A protein surface that mixes charged side chains, exposed backbone and scattered hydrophobic groups poses an awkward problem: a binder has to pay for stripping water from the polar atoms while fitting closely against the greasy ones. The site here, on a DUF35 domain-containing protein from Chromobacteriaceae, spread that mixture over several strands and loops. The binder was an antibody Fv, and each variant was compared with the best design so far. However plausible they look, all the structures and binding effects were computed, not measured.

Target sequence: MLSTVCADEFTKRLGQTCLFECSQGTTLRLTIQAVELRPLARLPRKPAGRTPFVVALVSEEPTVLADAVGRLSFTAPDKPGPALEQVWIGRVIPAGRDPAFAYFQLPFN

Starting design: VH: QITLKESGPTLVKPTQTLTLTCTVSGFSLTYRNINWIRQPPGKALEWLGVIYDDGDKDYNAAFMSRLTITKDNSKNQVVLTMNNMDPVDTATYYCARPVVSGKLDFLKYWGQGTLVTVSS VL: DIQMTQSPSSLSASVGDRVTITCKASQDISSRLAWYQQKPGKAPKLLIYDASWRRTGVPDRFSGSGYGTDFTFTISSLQPEDIATYFCQQIYSTPGTFGQGTKLEIK

Structure prediction before any mutation:
């Protein structure tokens, strides 16, 4: 369940590859570049849950993918392993990074 | 297209200083690290060092006392300097680039290599 | 330094055979291991990164597995063009050490 995913799932995999598969059949290999905790992003009217965080992802391959929902797998294709269903990623600007690559954010509120 | 090319081939006498230039194209040195690797004839690859996108460096401790890596971002050049060459330093020298910027990473793009021969 | 011990040092096999090469790291390197193919007189070519991820364009017969200290590279059905020396490299910490290589020949 996405509501129980904690930042540790990504920090233990910094620098490693994951696979994003959107429902339209597009797949991307993404590198987990950073994890940023966002404690001030908590919803003010709900009891505190996990600390919100954002995962920074980078694609080495060109893509036209923008914001999308899909499946995020932590193992190579055709191998059994953990995956997250119904994950939202959003495309972001390079912001001083290499503009030849595509950059995404994966928020967990 | 991404290319890296080492200068040479080079013949160097013992005790002399080796200077190799890696000329890159298809990417900017302001975004990418460049690694130097060598391979003595018939032997394993040896990692020598890296110059990072921001200009910081890491060297293999075995070579650190005589190894310098520098770059000029505007000329697309990375320079390896190795002092006090010895016949055991005879090898093919490669420059190589990882995919993404960061710490140590796998090397997707390699130069063709340049032979450095050290003999009297 | 992290040492990479590669086995075997040489290997002779027939076309169609399954070939297995191993690398053992002197400490836990997570999945931070690459496999390279090197043909005589050429630069190494990256085949597998992060232990099991095949580089785009690499044939499906090449695969890798492992985590921690023990890693395996497999060619499921050997082809004549696969004659080469194969190297592992750990990319967990500097210096990024290489295995000594496995020379693969066809019988």
């Amino acid at each position: 369940m996405l509501s129980t995913v904690c930042a540790d799932e990504f920090t233990k995999r910094l620098g490693q590859t994951c696979l994003f598969e959107c429902s339209q059949g597009t797949t991307l290999r993404l590198t987990i570049q950073a994890v940023e905790l966002r404690p001030l992003a908590r919803l003010p009217r709900k009891p505190a849950g996990r600390t919100p965080f954002v995962v920074a992802l980078v694609s080495e391959e060109p893509t036209v993918l923008a914001d999308a929902v899909g499946r995020l797998s932590f193992t190579a294709p055709d191998k059994p392993g953990p995956a997250l269903e119904q994950v939202w990623i959003g495309r972001v600007i390079p912001a001083g990074r290499d503009p030849a690559f595509a950059y995404f954010q994966l928020p967990f509120n | 297209q991404i290319t890296l090319k080492e200068s040479g081939p080079t013949l160097v006498k013992p005790t002399q200083t080796l200077t190799l230039t890696c000329t890159v194209s298809g990417f900017s040195l302001t975004y990418r690290n460049i690694n130097w690797i060598r391979q003595p004839p018939g032997k394993a690859l040896e990692w020598l060092g890296v110059i990072y996108d921001d200009g910081d460096k890491d060297y293999n401790a075995a070579f650190m006392s005589r190894l310098t890596i520098t770059k000029d971002n505007s000329k697309n050049q990375v320079v390896l300097t190795m002092n006090n060459m010895d016949p055991v330093d005879t090898a093919t020298y490669y420059c190589a680039r990882p995919v993404v910027s960061g710490k140590l990473d796998f090397l997707k793009y390699w130069g063709q290599g340049t032979l450095v021969t050290v003999s009297s | 330094d992290i040492q990479m011990t590669q086995s075997p040092s040489s290997l002779s096999a027939s076309v169609g055979d399954r070939v297995t090469i191993t690398c053992k790291a002197s400490q836990d390197i997570s999945s931070r291991l690459a496999w390279y193919q090197q043909k005589p007189g050429k630069a190494p070519k990256l085949l597998i990164y992060d232990a099991s991820w095949r580089r785009t364009g690499v044939p499906d017969r090449f695969s890798g597995s492992g985590y921690g200290t023990d890693f395996t590279f497999t060619i499921s059905s050997l082809q004549p063009e696969d004659i080469a020396t194969y190297f592992c490299q750990q990319i967990y910490s500097t210096p990024g050490t290489f295995g000594q290589g496995t020379k693969l020949e066809i019988k």

Binder residues are marked HC (heavy chain) or LC (light chain), and unmarked residues belong to the target. Numbering runs sequentially along each chain, without an antibody scheme.

The first variant changed LC serine 31 to asparagine and LC serine 52 to asparagine. The predicted hold on the target became much looser. Both serines had sat at the rim of the interface, LC Ser31 in CDR-L1 grazing Gln16, and LC Ser52 in CDR-L2 just reaching Ala76 and Lys79. The variant could not be placed reliably on the target. Such light contacts did not explain so large a loss, and neither mutation could be blamed alone.

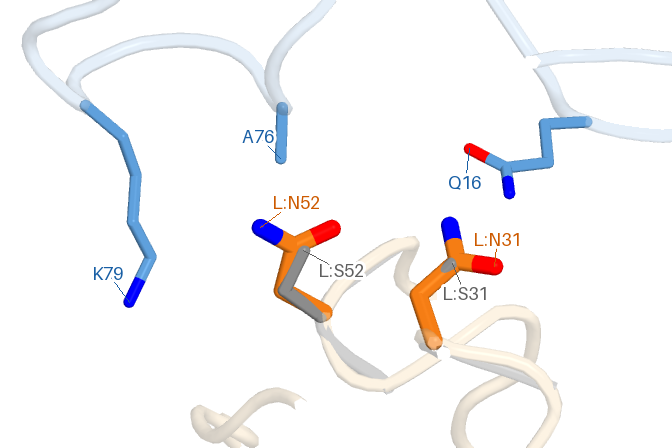
LC serine 31 to asparagine and LC serine 52 to asparagine, overlaid on the earlier pose, with old side chains gray, new ones orange and target Gln16, Ala76 and Lys79 blue. The close-ups each come from a single predicted structure, whose polar contacts are dashed; only those that persist from model to model count as bonds in the text.

With LC tyrosine 49 to leucine, predicted affinity fell far below that of the starting design. This framework tyrosine had rested against Thr17 and hydrogen-bonded to Arg29, both on target strands. No dependable binding geometry emerged for the leucine, which lacks both the flat ring and the hydroxyl that probably suited this polar surface.

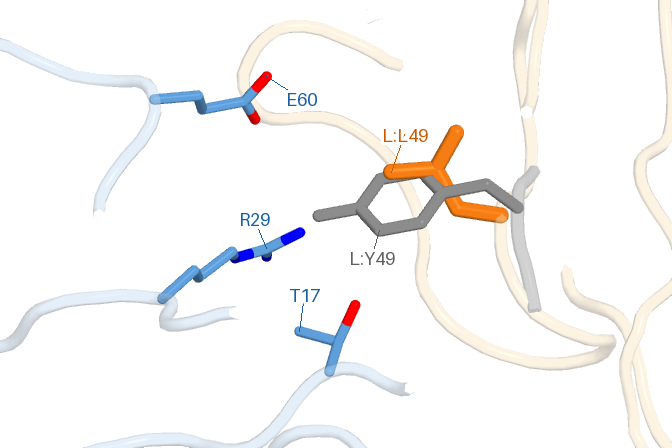
LC tyrosine 49 to leucine, superimposed on the earlier pose beside target Thr17, Arg29 and Glu60.

The HC tyrosine 31 to glutamate variant was dropped, as it was predicted to bind far worse. The tyrosine, in CDR-H1, had lain along the target loop formed by Arg97, Asp98 and Pro99. Glutamate gave no trustworthy model of the complex. Losing the broad ring was the likely cause, perhaps compounded by a negative charge near Asp98.

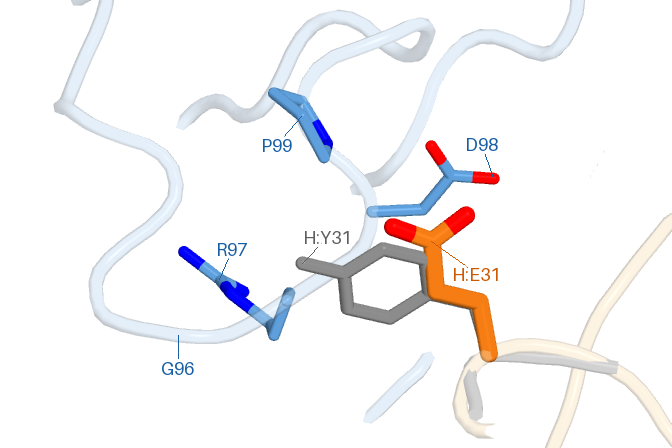
HC tyrosine 31 to glutamate, laid onto the earlier pose with target Gly96, Arg97, Asp98 and Pro99.

Changing LC tyrosine 49 to arginine left the modelled grip much looser. Arginine can form hydrogen bonds, but it would bring a positive charge toward Arg29 and remove the ring that had covered Thr17. That explanation remained an inference, since the variant's position on the target was uncertain.

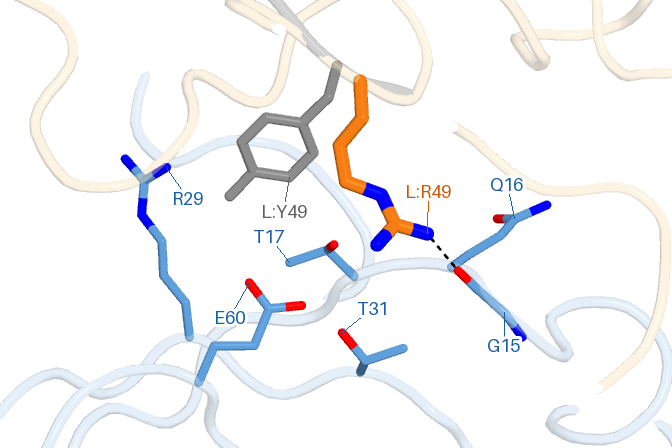
LC tyrosine 49 to arginine, with target residues including Thr17, Arg29 and Glu60.

For HC tyrosine 31 to leucine, computed affinity decreased sharply relative to the starting design. No reliable contacts could be assigned to the leucine. Since an uncharged replacement also fared badly, repulsion alone could not account for this position's sensitivity. The stretch from Arg97 to Pro99 seemed to favor an aromatic face, a common partner for proline.

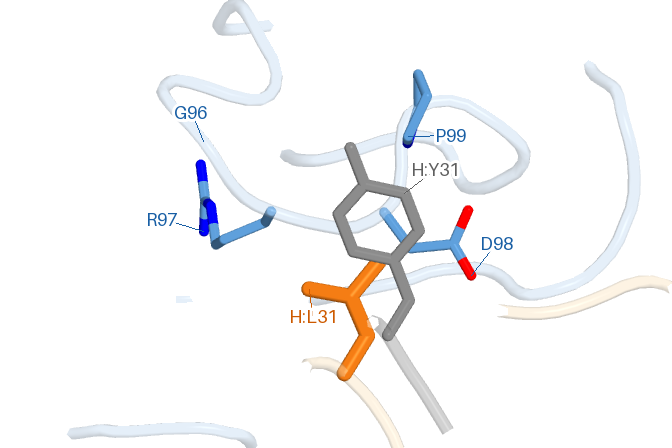
HC tyrosine 31 to leucine beside the target loop from Gly96 to Pro99.

The variant pairing HC tyrosine 31 to glutamine with HC valine 99 to methionine was discarded, with much worse predicted binding. It gave up the same ring along with a CDR-H3 valine that had leaned on Glu60, and it yielded no convincing complex. The missing tyrosine may have been enough to explain this, so the methionine's effect stayed unknown.

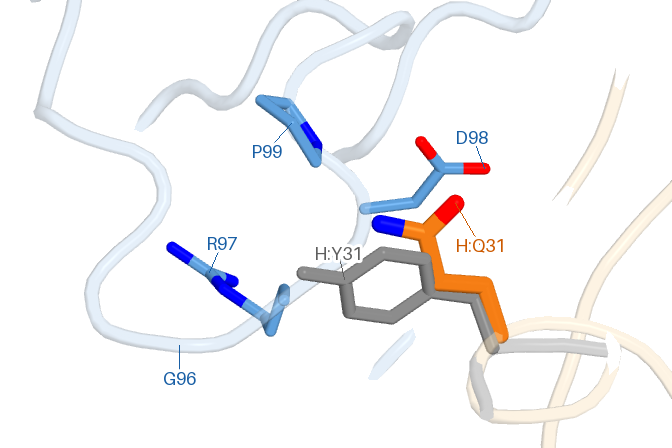
HC tyrosine 31 to glutamine, overlaid on the earlier pose near target Arg97, Asp98 and Pro99.

Next came LC tyrosine 49 to leucine together with LC arginine 55 to asparagine. The predicted hold was far looser. LC Arg55, in CDR-L2, had only brushed Arg29, and the new side chains could not be located with confidence. The leucine had already been costly alone, and the second mutation did not rescue it.

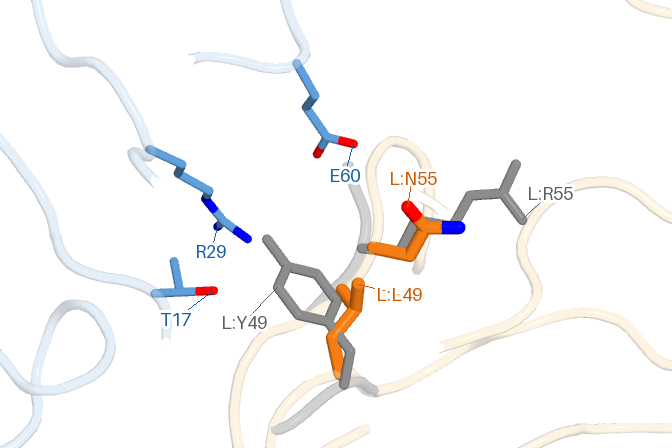
LC tyrosine 49 to leucine and LC arginine 55 to asparagine, set on the earlier pose with target Thr17, Arg29 and Glu60.

With LC aspartate 50 to glutamine, expected affinity dropped steeply, leaving the start as the best design so far. The aspartate, in CDR-L2, had been tucked against Gln16. Glutamine is longer and neutral, so either crowding or the lost charge could have mattered, but the modelled complex was too uncertain to tell.

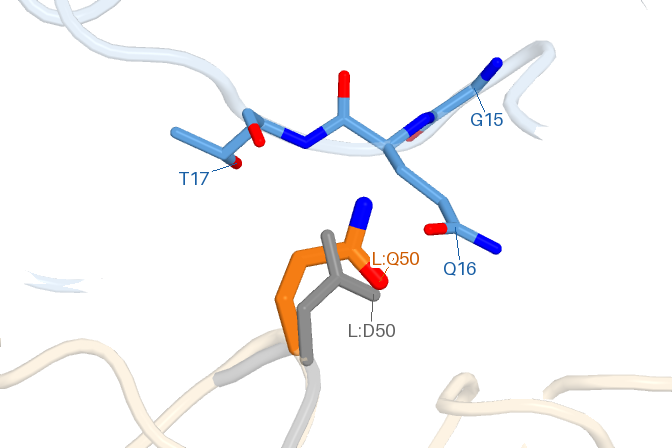
LC aspartate 50 to glutamine, superimposed on the earlier pose by target Gly15, Gln16 and Thr17.

The variant combining HC valine 99 to arginine and HC glycine 102 to leucine was a keeper, predicted to bind far better. Both positions lay in CDR-H3. The glycine had made no lasting contact, whereas HC Leu102 settled against Gly15 and Gln33. HC Arg99 exchanged the valine's packing on Glu60 for glancing contacts with Gly15, Thr17, Thr31, Glu60 and Phe101, and LC Arg32 gained packing against Gly15. Leucine plausibly filled space over the target's glycine, while arginine brought a positive charge near an acid. Their contributions were not separated, and both were carried forward.

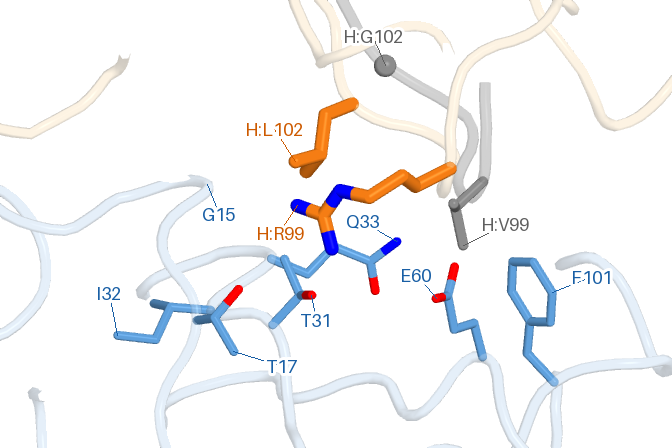
HC valine 99 to arginine and HC glycine 102 to leucine, with target Gly15, Thr17, Thr31, Gln33, Glu60 and Phe101.

On that background, the change was LC serine 31 to valine, and the predicted hold became tighter. The serine had by now been hydrogen-bonding to Gln16, and valine packed against that residue instead. Meanwhile, Thr17 lost a hydrogen bond with LC Asp50 and gained one with HC Arg99. A compact nonpolar contact may have been worth more here than a hydrogen bond competing with water. The valine was retained.

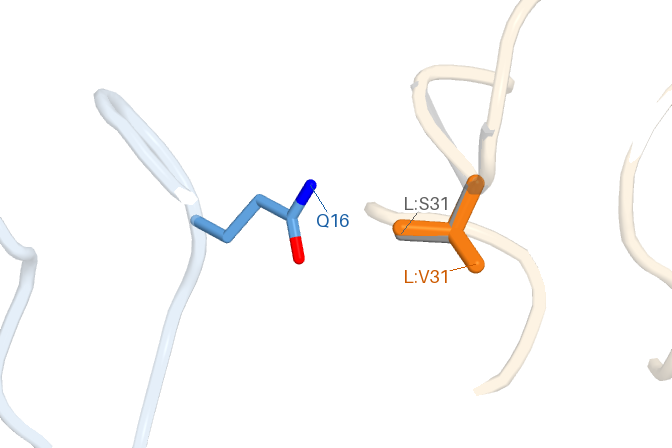
LC serine 31 to valine next to target Gln16.

With LC tryptophan 53 to arginine, computed affinity fell far below that of the best design so far. This CDR-L2 tryptophan had nestled between the strand residues Thr17, Cys18, Leu19 and Arg29 and the loop residues Thr75, Ala76 and Pro77. The variant found no well-defined placement. A flexible, charged side chain probably could not fill the space of the rigid indole, especially beside Arg29.

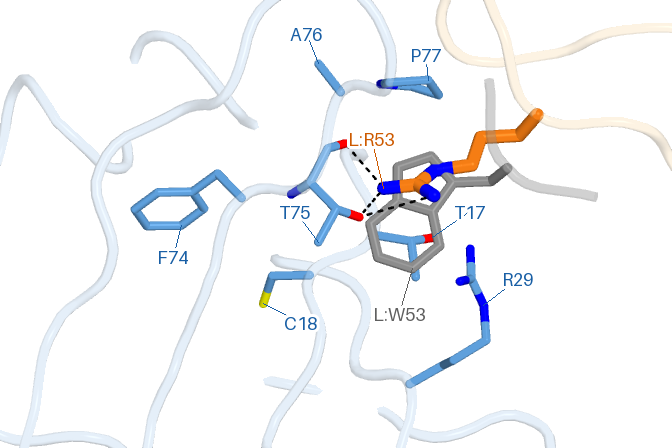
LC tryptophan 53 to arginine among target Thr17, Cys18, Arg29 and Phe74 through Pro77.

The HC serine 101 to proline variant was kept, with better predicted binding. Where serine had merely skimmed Gln33 and Phe101, HC Pro101 packed against the Phe101 ring and hydrogen-bonded to Gln33 through its backbone. Neighboring HC Val100 gained contact with Thr31 and Glu60. HC Arg99 lost its hydrogen bond to Thr17 and took over the salt bridge to Glu60 from HC Lys108. Proline restricts the backbone, so it may have held CDR-H3 in a shape that suited the site.

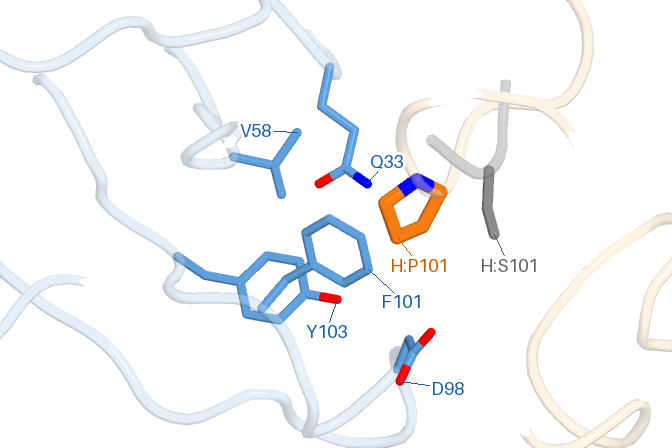
HC serine 101 to proline, with target Gln33, Val58, Asp98, Phe101 and Tyr103.

Changing HC aspartate 58 to arginine made the modelled hold neither appreciably tighter nor looser. This CDR-H2 position had no persistent contact with the target before or after, which probably explained why it tolerated a charge reversal. HC Pro101 picked up a contact with target Val58 to no evident benefit, and the mutation was not carried forward.

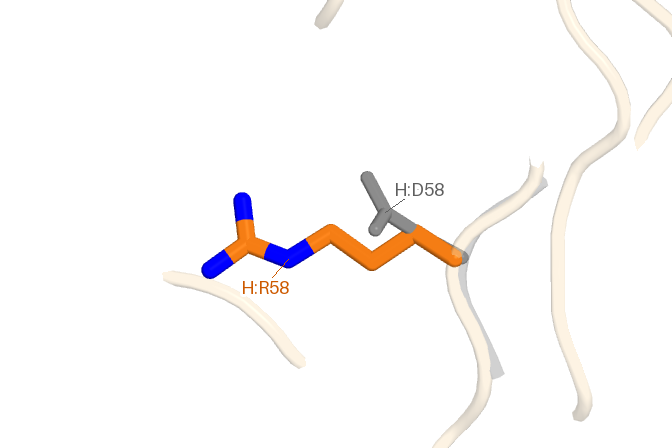
HC aspartate 58 to arginine, with no target residue near enough to draw.

With HC tyrosine 31 to serine and LC arginine 32 to glutamate, predicted affinity decreased greatly against the best design so far. HC Ser31 touched and hydrogen-bonded to Asp98 but no longer covered Arg97 or Pro99. In CDR-L1, LC Arg32 had lain across Gly15 and Gln16 and bonded to the Gly15 backbone, whereas glutamate made only a hydrogen bond to Gln16. HC Arg32 also lost its packing on Asp98, and LC Tyr49 lost the contacts it had acquired with Glu60, although HC Lys108 regained its salt bridge. The new polar contacts apparently could not replace the lost packing, but each mutation's share was unclear.

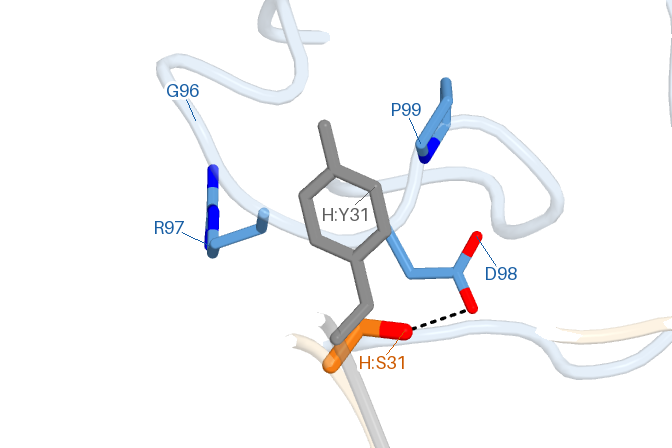
HC tyrosine 31 to serine alongside target Gly96, Arg97, Asp98 and Pro99.

The variant with HC proline 101 to lysine and LC serine 52 to tyrosine was dropped, being expected to bind much worse. Lysine only grazed Gln33, giving up the proline's backbone hydrogen bond and its contact with Phe101. LC Ser52 had been resting against Lys79, while tyrosine just brushed Thr75 and Ala76. HC Leu102 also came away from Thr31, and hydrogen bonds from LC Ser30 to Gln16 and LC Tyr49 to Glu60 disappeared. New polar contacts from HC Arg99 and HC Lys108 did not compensate. Losing the proline likely contributed, though the bulky tyrosine may have too.

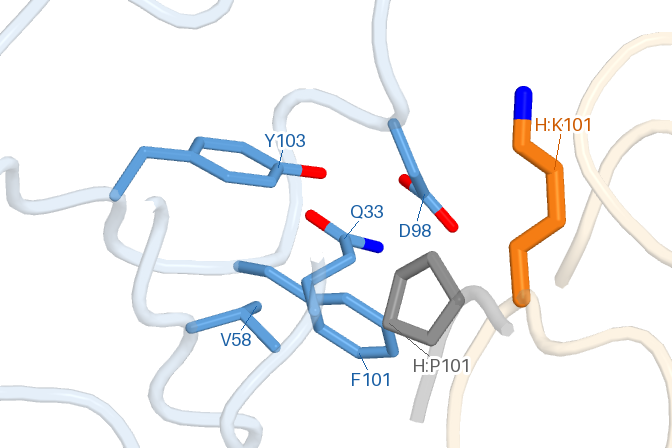
HC proline 101 to lysine, with target residues including Gln33, Val58 and Phe101.

The change of LC serine 52 to aspartate left the predicted hold about the same. Aspartate turned the packing against Lys79 into a salt bridge, but the backbone of LC Gly64 lost its hydrogen bond to that lysine, and LC Tyr49 lost its packing on Glu60. The gain and losses may simply have cancelled, and the serine stayed.

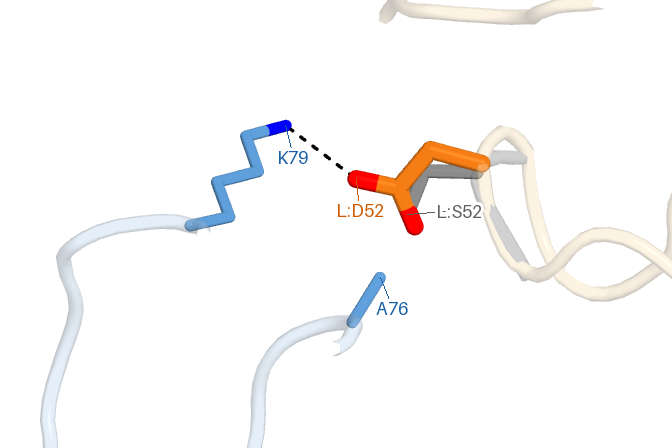
LC serine 52 to aspartate near target Ala76 and Lys79.

The best design overall carried HC valine 99 to arginine, HC serine 101 to proline, HC glycine 102 to leucine and LC serine 31 to valine. It was predicted to bind far better than the start, with a confidently modelled interface.

Final design: VH: QITLKESGPTLVKPTQTLTLTCTVSGFSLTYRNINWIRQPPGKALEWLGVIYDDGDKDYNAAFMSRLTITKDNSKNQVVLTMNNMDPVDTATYYCARPRVPLKLDFLKYWGQGTLVTVSS VL: DIQMTQSPSSLSASVGDRVTITCKASQDISVRLAWYQQKPGKAPKLLIYDASWRRTGVPDRFSGSGYGTDFTFTISSLQPEDIATYFCQQIYSTPGTFGQGTKLEIK

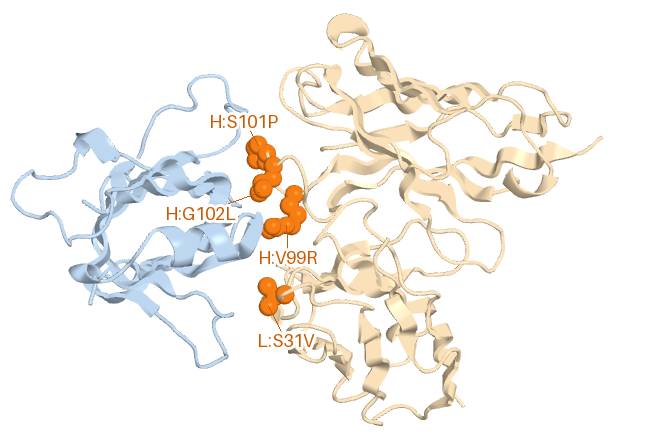
The whole final complex, with the target pale blue, the binder pale orange and the side chains that differ from the start shown as orange spheres.

For this target, the predictions favored three aromatic anchors: HC Tyr31 along Arg97 to Pro99, LC Tyr49 against Thr17 with hydrogen bonds to Arg29 and Glu60, and LC Trp53 between the strands and the Thr75 to Pro77 loop. In CDR-H3, they favored a rigid HC Pro101 against Phe101, along with the jointly introduced pair of a positive HC Arg99 at Glu60 and a hydrophobic HC Leu102 over Gly15 and Thr31. Along Gly15 to Thr17, they preferred a small nonpolar LC Val31, a short acidic LC Asp50 and, less certainly, LC Arg32.

They argued against replacing the aromatic anchors with the aliphatic or charged residues tried, or exchanging LC Asp50 for glutamine. Asparagine and tyrosine at LC 52 appeared only in poorly performing double mutants, so they remained suspect, while the charge changes at LC 52 and HC 58 brought no predicted gain.